# A minibinder for a bacterial polymer-forming cytoskeletal protein

The starting design is a 63-residue minibinder with this sequence: SREEEIESVEYKIMILDVLIDELEDEIEEMGGEETEEKKEKERKLKIYKIMLEILEKILKELQ

Its target is a polymer-forming cytoskeletal protein from bacteria, or possibly one domain of it: MIDGTYKIQMDSPVGAKEGTAVLITSGEKLTGSLTAMGVQIDIENGKVTDNSFTFGGKLESFVGPVIFAVGGSVEGDTIQGIAHIANRDFVFTGTRE

Co-folded model of the target and the binder:
């Protein structure tokens, strides 16, 4: 089951950061939001297959939107995956609250 | 609050860091010929690096 609210940890250029992901599934579709560093972002084009997911989004910034893509999976109460932002990959892990 | 200011500056630094890496990769992929497109990316890269330096100094002062 992918649905839930997760506390996420991810390394970043400014050190390890914590955030919240709200994941909601309906069939093969994934929706929800991400909150970190005082910013909330809606999930776009989310898809689910078994316990795996992908989605995209936009980081709003002073230089315009920055597109990102995420792929990962849920195993029990743990979530893990990779966020691809610009040309960089960032590994994340987390737990269902 | 101070924490909100720190988070705002950190967000901007993260954005600049990833965009700088992207520009460096794009410039490298374009090879050695100085096209107008390459020159524009090089100008943008210089500006982003200056902005990053300023923001890193601001972050240090906030911490």
């Amino acid at each position: 089951m992918i649905d839930g609210t997760y506390k996420i940890q991810m390394d970043s250029p400014v050190g390890a950061k914590e955030g919240t992901a709200v994941l909601i599934t309906s069939g093969e579709k994934l929706t929800g939001s991400l909150t970190a560093m005082g910013v909330q972002i809606d999930i776009e084009n989310g898809k689910v297959t078994d316990n795996s997911f992908t989605f995209g989004g936009k980081l709003e910034s002073f230089v315009g939107p920055v597109i990102f893509a995420v792929g990962g999976s849920v195993e029990g109460d743990t979530i893990q995956g990779i966020a691809h932002i610009a040309n960089r990959d960032f590994v994340f892990t987390g737990t269902r609250e | 609050s101070r924490e909100e200011e720190i988070e705002s500056v950190e967000y901007k630094i993260m954005i600049l860091d990833v965009l700088i890496d992207e520009l460096e990769d794009e410039i490298e992929e374009m090879g050695g010929e100085e096209t107008e497109e390459k020159k524009e990316k090089e100008r943008k890269l210089k500006i982003y690096k200056i902005m990053l330096e300023i923001l890193e100094k601001i972050l240090k002062e906030l911490q």

The binder lays its first helix across a largely hydrophobic surface of strands and loops. Binder Tyr11, Met14, Ile15 and Val18 form the middle of this face, meeting target residues that include Pro13, Met37, Leu59 and Phe90. Alongside them, binder Glu10 forms a salt bridge with target Lys17, and binder Asp17 and Asp21 both pair with target Arg88. The target loop carrying Phe62 and Val63 rests against binder Lys12 and Leu16, and against Tyr48 and Met51 of the second helix.

All structures and outcomes here are computed rather than measured, reflecting how a structure prediction model rates each interface. Each mutant is made from the working design, the best so far, and compared with it.

Mutant 1. E10D with V18E gives a large predicted loss. In the starting design, binder Glu10 reaches target Lys17 and Val14, while binder Val18 sits against target Ala86 and Phe90. The mutant cannot be placed reliably, so its contacts are unknown. A shorter acid may struggle to reach the lysine, and burying a charge among hydrophobic groups is usually costly. Neither change is kept.

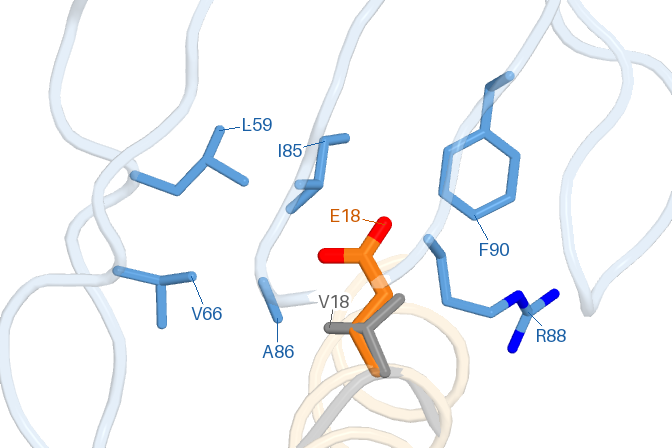
V18E overlaid on the earlier design's pose near target Ala86, Arg88 and Phe90, with the old side chain gray, the new one orange and target residues blue. These views use one predicted model apiece and draw its polar contacts as dashes; some don't hold up in repeat predictions, and the text doesn't count them.

Mutant 2. E22Y and Y48V are expected to reduce affinity sharply. Binder Glu22 originally lies against target Ala86 and Asn87, and binder Tyr48 against target Val63. No dependable pose emerges afterward, but a ring could crowd the first site while valine falls short of the second. The starting design stays.

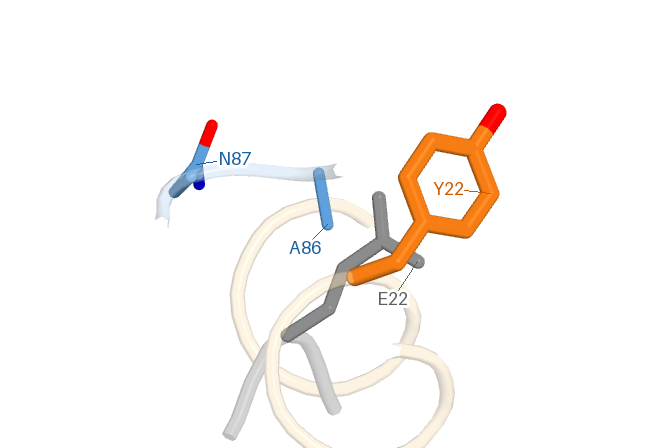
E22Y beside target Ala86 and Asn87.

Mutant 3. The pair E10M and I15Y is computed to be strongly unfavorable and is dropped. Methionine cannot keep the salt bridge from binder Glu10 to target Lys17, and tyrosine may be too large for the space binder Ile15 occupies among target Leu59, Ser61 and Val66. With the mutant's placement uncertain, both explanations remain inferences.

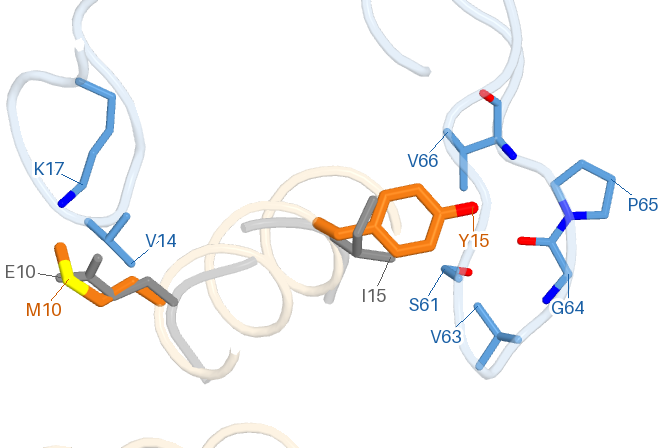
I15Y and E10M overlaid on the earlier design's pose, with target Val14, Lys17, Ser61 and Val66.

Mutant 4. Combining E7W with D21K is predicted to destabilize the complex, so neither is retained. Binder Glu7 starts against target Met37, and binder Asp21 pairs with target Arg88. The new arrangement is unresolved. Lysine would bring a positive charge toward the arginine, a plausible penalty, although the bulky tryptophan may also contribute.

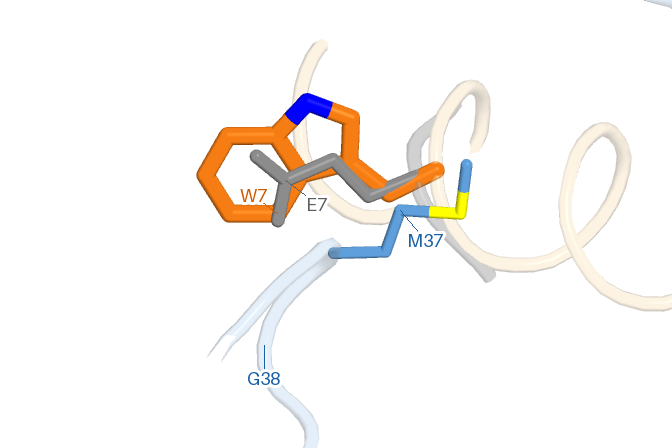
E7W near target Met37 and Gly38.

Mutant 5. L16R and D25Q bring a large predicted loss and are discarded. Binder Leu16 provides a hydrophobic surface for target Phe62, whereas binder Asp25 only grazes target Asn87. Putting a charge beside the phenyl ring seems the likelier problem, but there is no trustworthy pose against which to check this.

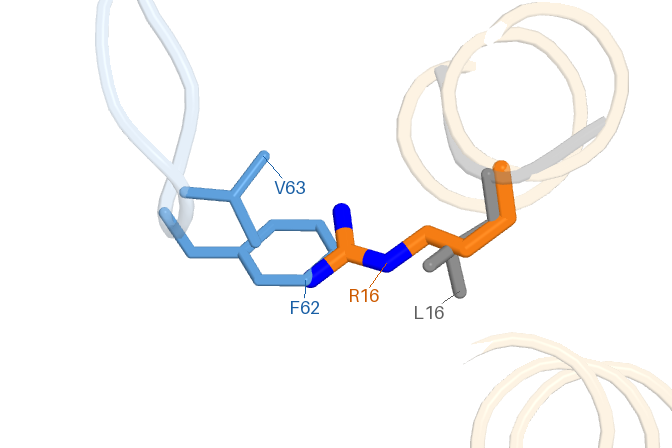
L16R overlaid on the earlier design's pose beside target Phe62 and Val63.

Mutant 6. With D25Y and M51I, predicted affinity is essentially unchanged. Binder Ile51 meets target Phe62 as methionine does, and binder Tyr25, like the aspartate, only brushes target Asn87. Binder Glu22 loses its contact with that asparagine. Both changes appear tolerated, but they offer no advantage and are not carried forward.

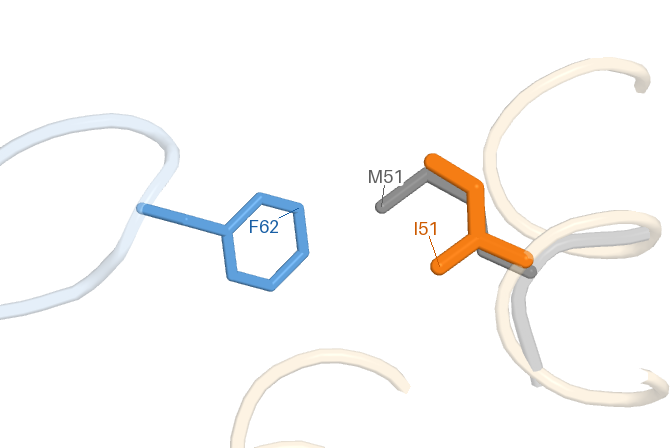
M51I next to target Phe62.

Mutant 7. M14F and E22Q are expected to enhance affinity. Where binder Met14 touches target Pro13, the new phenylalanine also reaches target Ser12, Met37, Ile85 and Phe90. Binder Gln22 keeps the glutamate's contacts with target Ala86 and Asn87. The ring probably fills a hydrophobic hollow more completely, though this mutant alone cannot separate the two changes. Both enter the working design.

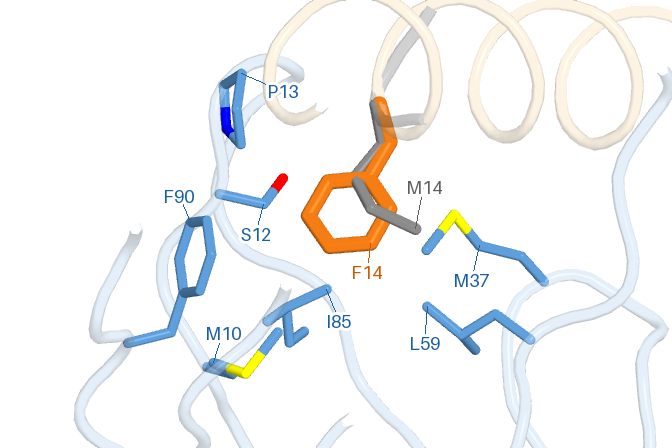
M14F among target Ser12, Pro13, Met37, Ile85 and Phe90.

Mutant 8. I15Y together with D17Y is predicted to destabilize the complex severely, and the working design stands. Binder Ile15 normally faces the surface around target Leu59, while binder Asp17 touches target Pro13 and pairs with target Arg88. The mutant has no convincing placement. Tyrosine at position 15 again accompanies a large loss, which suggests crowding, but removing the salt bridge could matter as much.

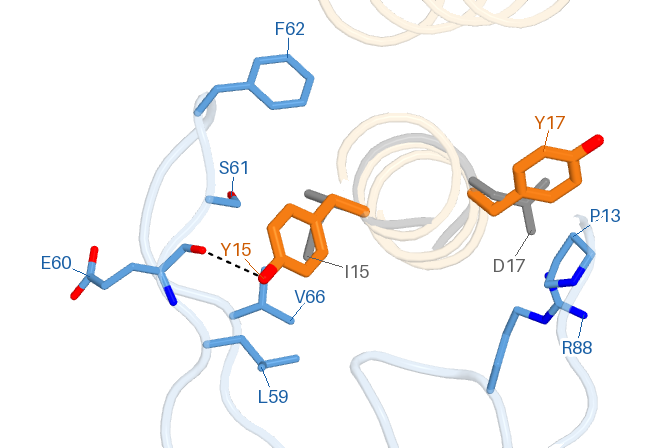
I15Y and D17Y with target Pro13, Leu59, Ser61 and Arg88.

Mutant 9. E7L plus Q22V is computed to be unfavorable and is set aside. Binder Leu7 rests on target Met37 just as the glutamate does. Binder Val22 keeps the glutamine's contact with target Asn87 but loses target Ala86, so a short, branched side chain may fit this loop less well. An effect from position 7 cannot be excluded.

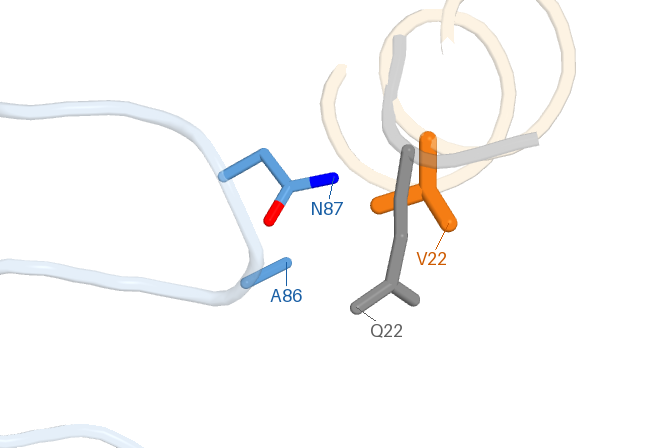
Q22V beside target Ala86 and Asn87.

Mutant 10. Q22E and M30A produce neither a predicted gain nor a loss. The restored binder Glu22 touches target Ala86 but not Asn87, and binder Tyr11 slips off target Met37. Binder position 30 has no lasting target contact in either form. Since undoing E22Q seems to cost little, M14F probably accounts for the gain in mutant 7. The working design keeps Gln22 and Met30.

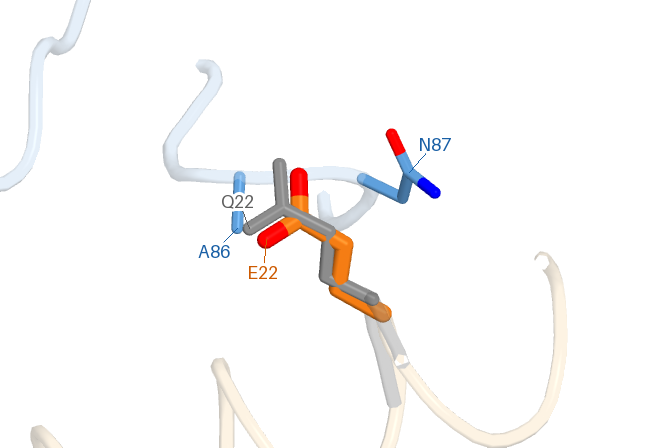
Q22E beside target Ala86 and Asn87.

Mutant 11. Y11W and D17N are expected to reduce affinity greatly and are not adopted. Like the tyrosine, binder Trp11 contacts target Met37 and Val39 and hydrogen bonds to the backbone of target Glu60, though its packing shifts from Glu60 to Leu59. Binder Asn17 stays on target Pro13 but loses the salt bridge to target Arg88, and binder Asp21 stops packing against that arginine. Binder Phe14 gains target Met10, while binder Val18 moves from target Ala86 to Ile85. A weaker hold on the arginine is a plausible cause, though the larger ring may share the blame.

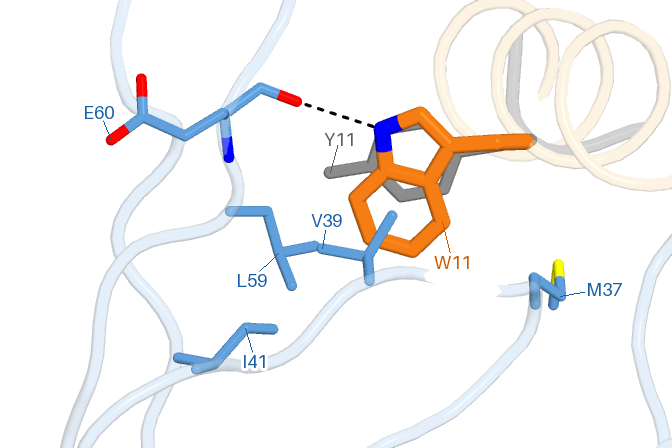
Y11W with target Met37, Val39, Leu59 and Glu60.

Mutant 12. D21Q with Y48L gives a predicted loss, leaving the working design as it is. Binder Gln21 still lies against target Arg88 but lacks the charge for a salt bridge. Binder Leu48 does not maintain the tyrosine's contact with target Val63. Each change removes an interaction, and either could explain the result.

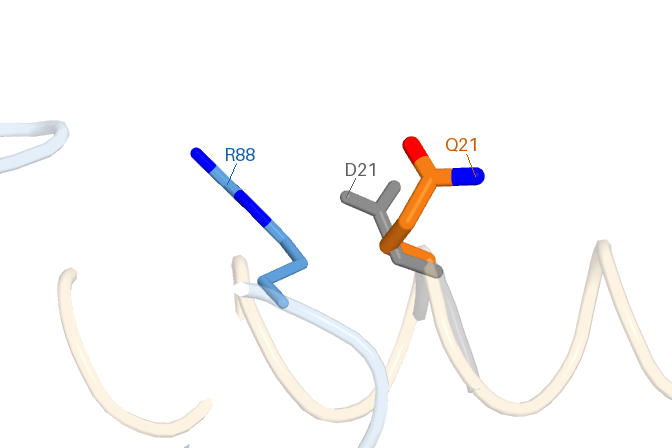
D21Q next to target Arg88.

Mutant 13. The changes E33V and K60A are computed to be neutral. Binder position 33 lies in a loop and position 60 in the second helix, and neither engages the target consistently before or after. That fits the lack of effect, and neither change is kept.

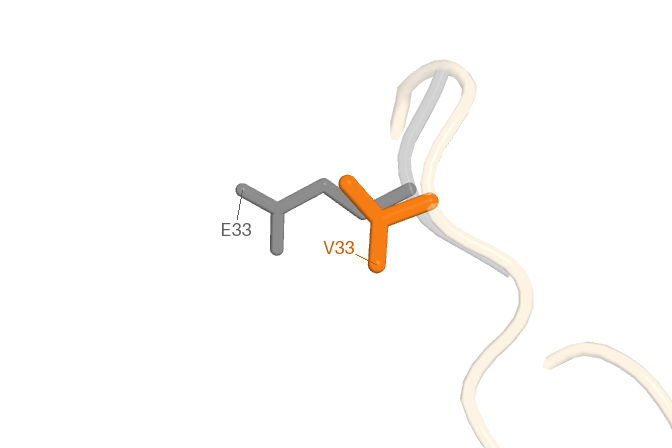
E33V, with no target residue near enough to be drawn.

Mutant 14. Y11M and E53K are predicted to stabilize the complex, and both join the working design. Binder Met11 retains contact with target Met37 and Val39 but gives up the tyrosine's packing and backbone hydrogen bond at target Glu60. Binder position 53, in the second helix, has no persistent target partner either way. The contacts do not explain the gain, but they suggest that the hydrogen bond is dispensable.

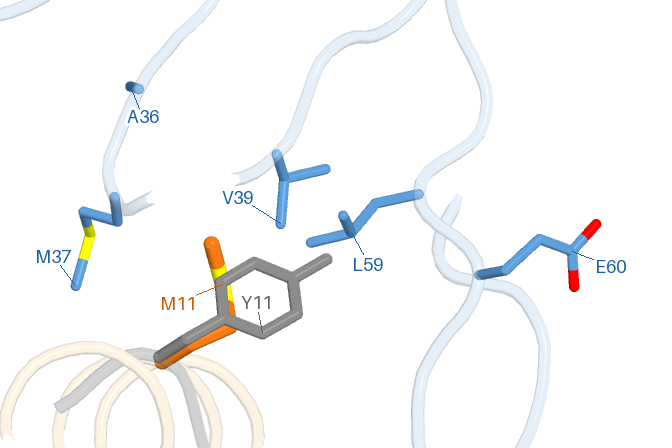
Y11M with target Met37, Val39, Leu59 and Glu60.

Mutant 15. Making I13F and L16Q together leads to a large predicted loss, and both are dropped. In the working design, binder Ile13 meets target Val14 and binder Leu16 meets target Phe62; where the mutant sits is unclear. As in mutant 5, a polar side chain at position 16 may suit the phenyl ring poorly, although added bulk at position 13 is another candidate.

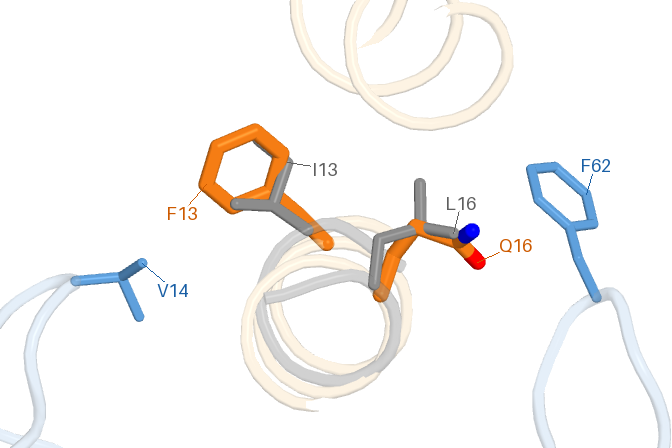
I13F and L16Q with target Val14 and Phe62.

Mutant 16. F14H plus L19M is computed to be highly unfavorable and is rejected. By now binder Phe14 nestles among target Met10, Ser12, Pro13, Ile85 and Phe90, and binder Leu19 touches target Val66. The mutant's contacts cannot be assigned with confidence. Histidine is smaller and more polar than phenylalanine and probably suits this hollow poorly, but its effect is not separated from that of L19M.

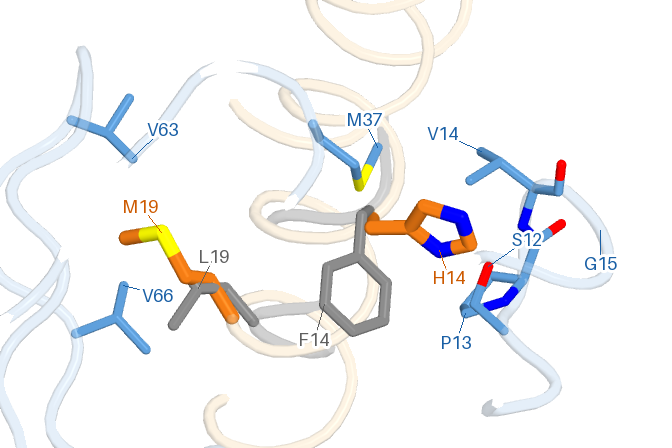
F14H and L19M overlaid on the earlier design's pose, with target Ser12, Pro13, Met37 and Val66.

Mutant 17. E4A and V18T are predicted to destabilize the complex substantially, so the working design is retained. Binder position 4 makes no regular target contact as either residue. Binder Val18 touches target Ala86, Arg88 and Phe90, whereas threonine keeps only the arginine and picks up target Ile85. Threonine resembles valine in shape but swaps a methyl for a hydroxyl, so polarity is the likely problem, consistent with V18E in mutant 1.

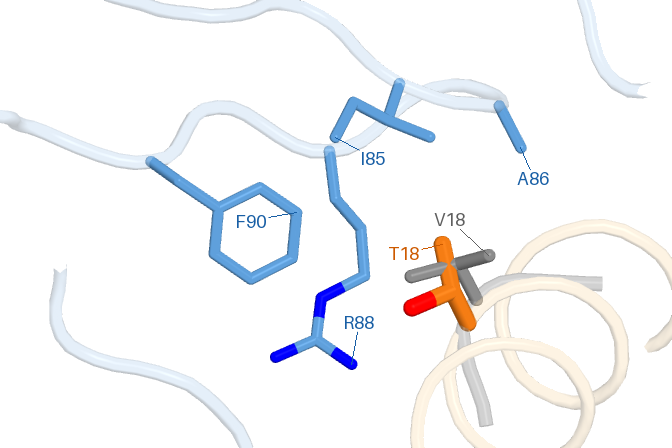
V18T among target Ile85, Ala86, Arg88 and Phe90.

Mutant 18. M11L with I15V yields a predicted gain, and both changes are carried forward. Binder Leu11 adds target Leu59 to the methionine's contacts with target Met37 and Val39. Binder Val15 keeps target Ser61 but relinquishes the isoleucine's contacts with target Leu59 and Phe62, while binder Leu55 now reaches that phenylalanine. A smaller residue at position 15 may let its neighbors settle closer, although the credit belongs to the pair.

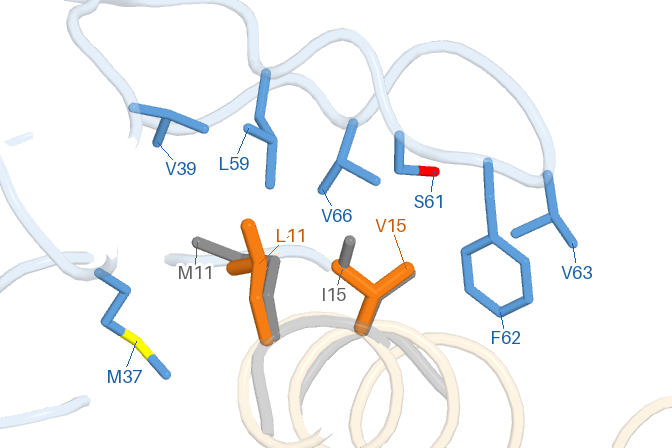
I15V and M11L with target Met37, Val39, Leu59, Ser61 and Phe62.

The best design overall is mutant 18, which differs from the start by Y11L, M14F, I15V, E22Q and E53K. Its interface is modelled with confidence, and it shows a large predicted gain over the starting design.

Its sequence is: SREEEIESVELKIFVLDVLIDQLEDEIEEMGGEETEEKKEKERKLKIYKIMLKILEKILKELQ

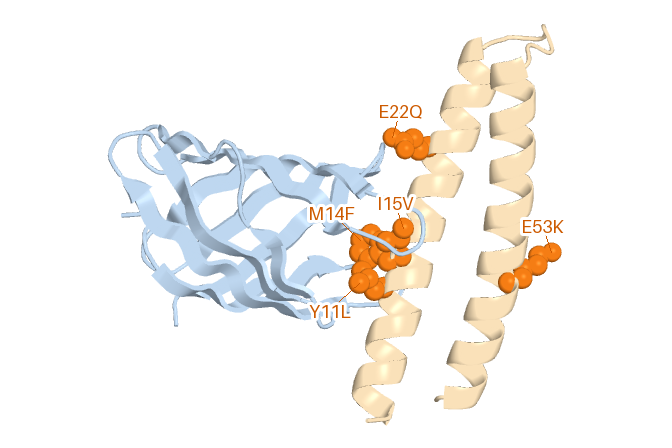
The final complex, with the target pale blue, the binder pale orange and side chains that differ from the start as orange spheres.

Against this target, the predictions favor a helix with a hydrophobic center whose side chains are carefully sized. Binder Phe14 fills the hollow by target Pro13, Ile85 and Phe90, and nonpolar binder Val18 sits next to it. Aliphatic residues do well at binder positions 11 and 15, with leucine and valine the best pairing tried. Binder Leu16, helped by Lys12, Tyr48, Met51 and Leu55, supplies a surface for target Phe62 and Val63, while binder Ile13 and Leu19 cover target Val14 and Val66.

Around that center, the predictions favor acids at binder positions 17 and 21 for target Arg88, glutamate at binder position 10 for target Lys17, and glutamine or glutamate at binder position 22. Because the changes come in pairs, these preferences are inferences. The patterns to avoid appear to be polar side chains at binder positions 14, 16 and 18, a bulky ring at 15, a shorter side chain at 48, and removal of the negative charges that face the target's basic residues.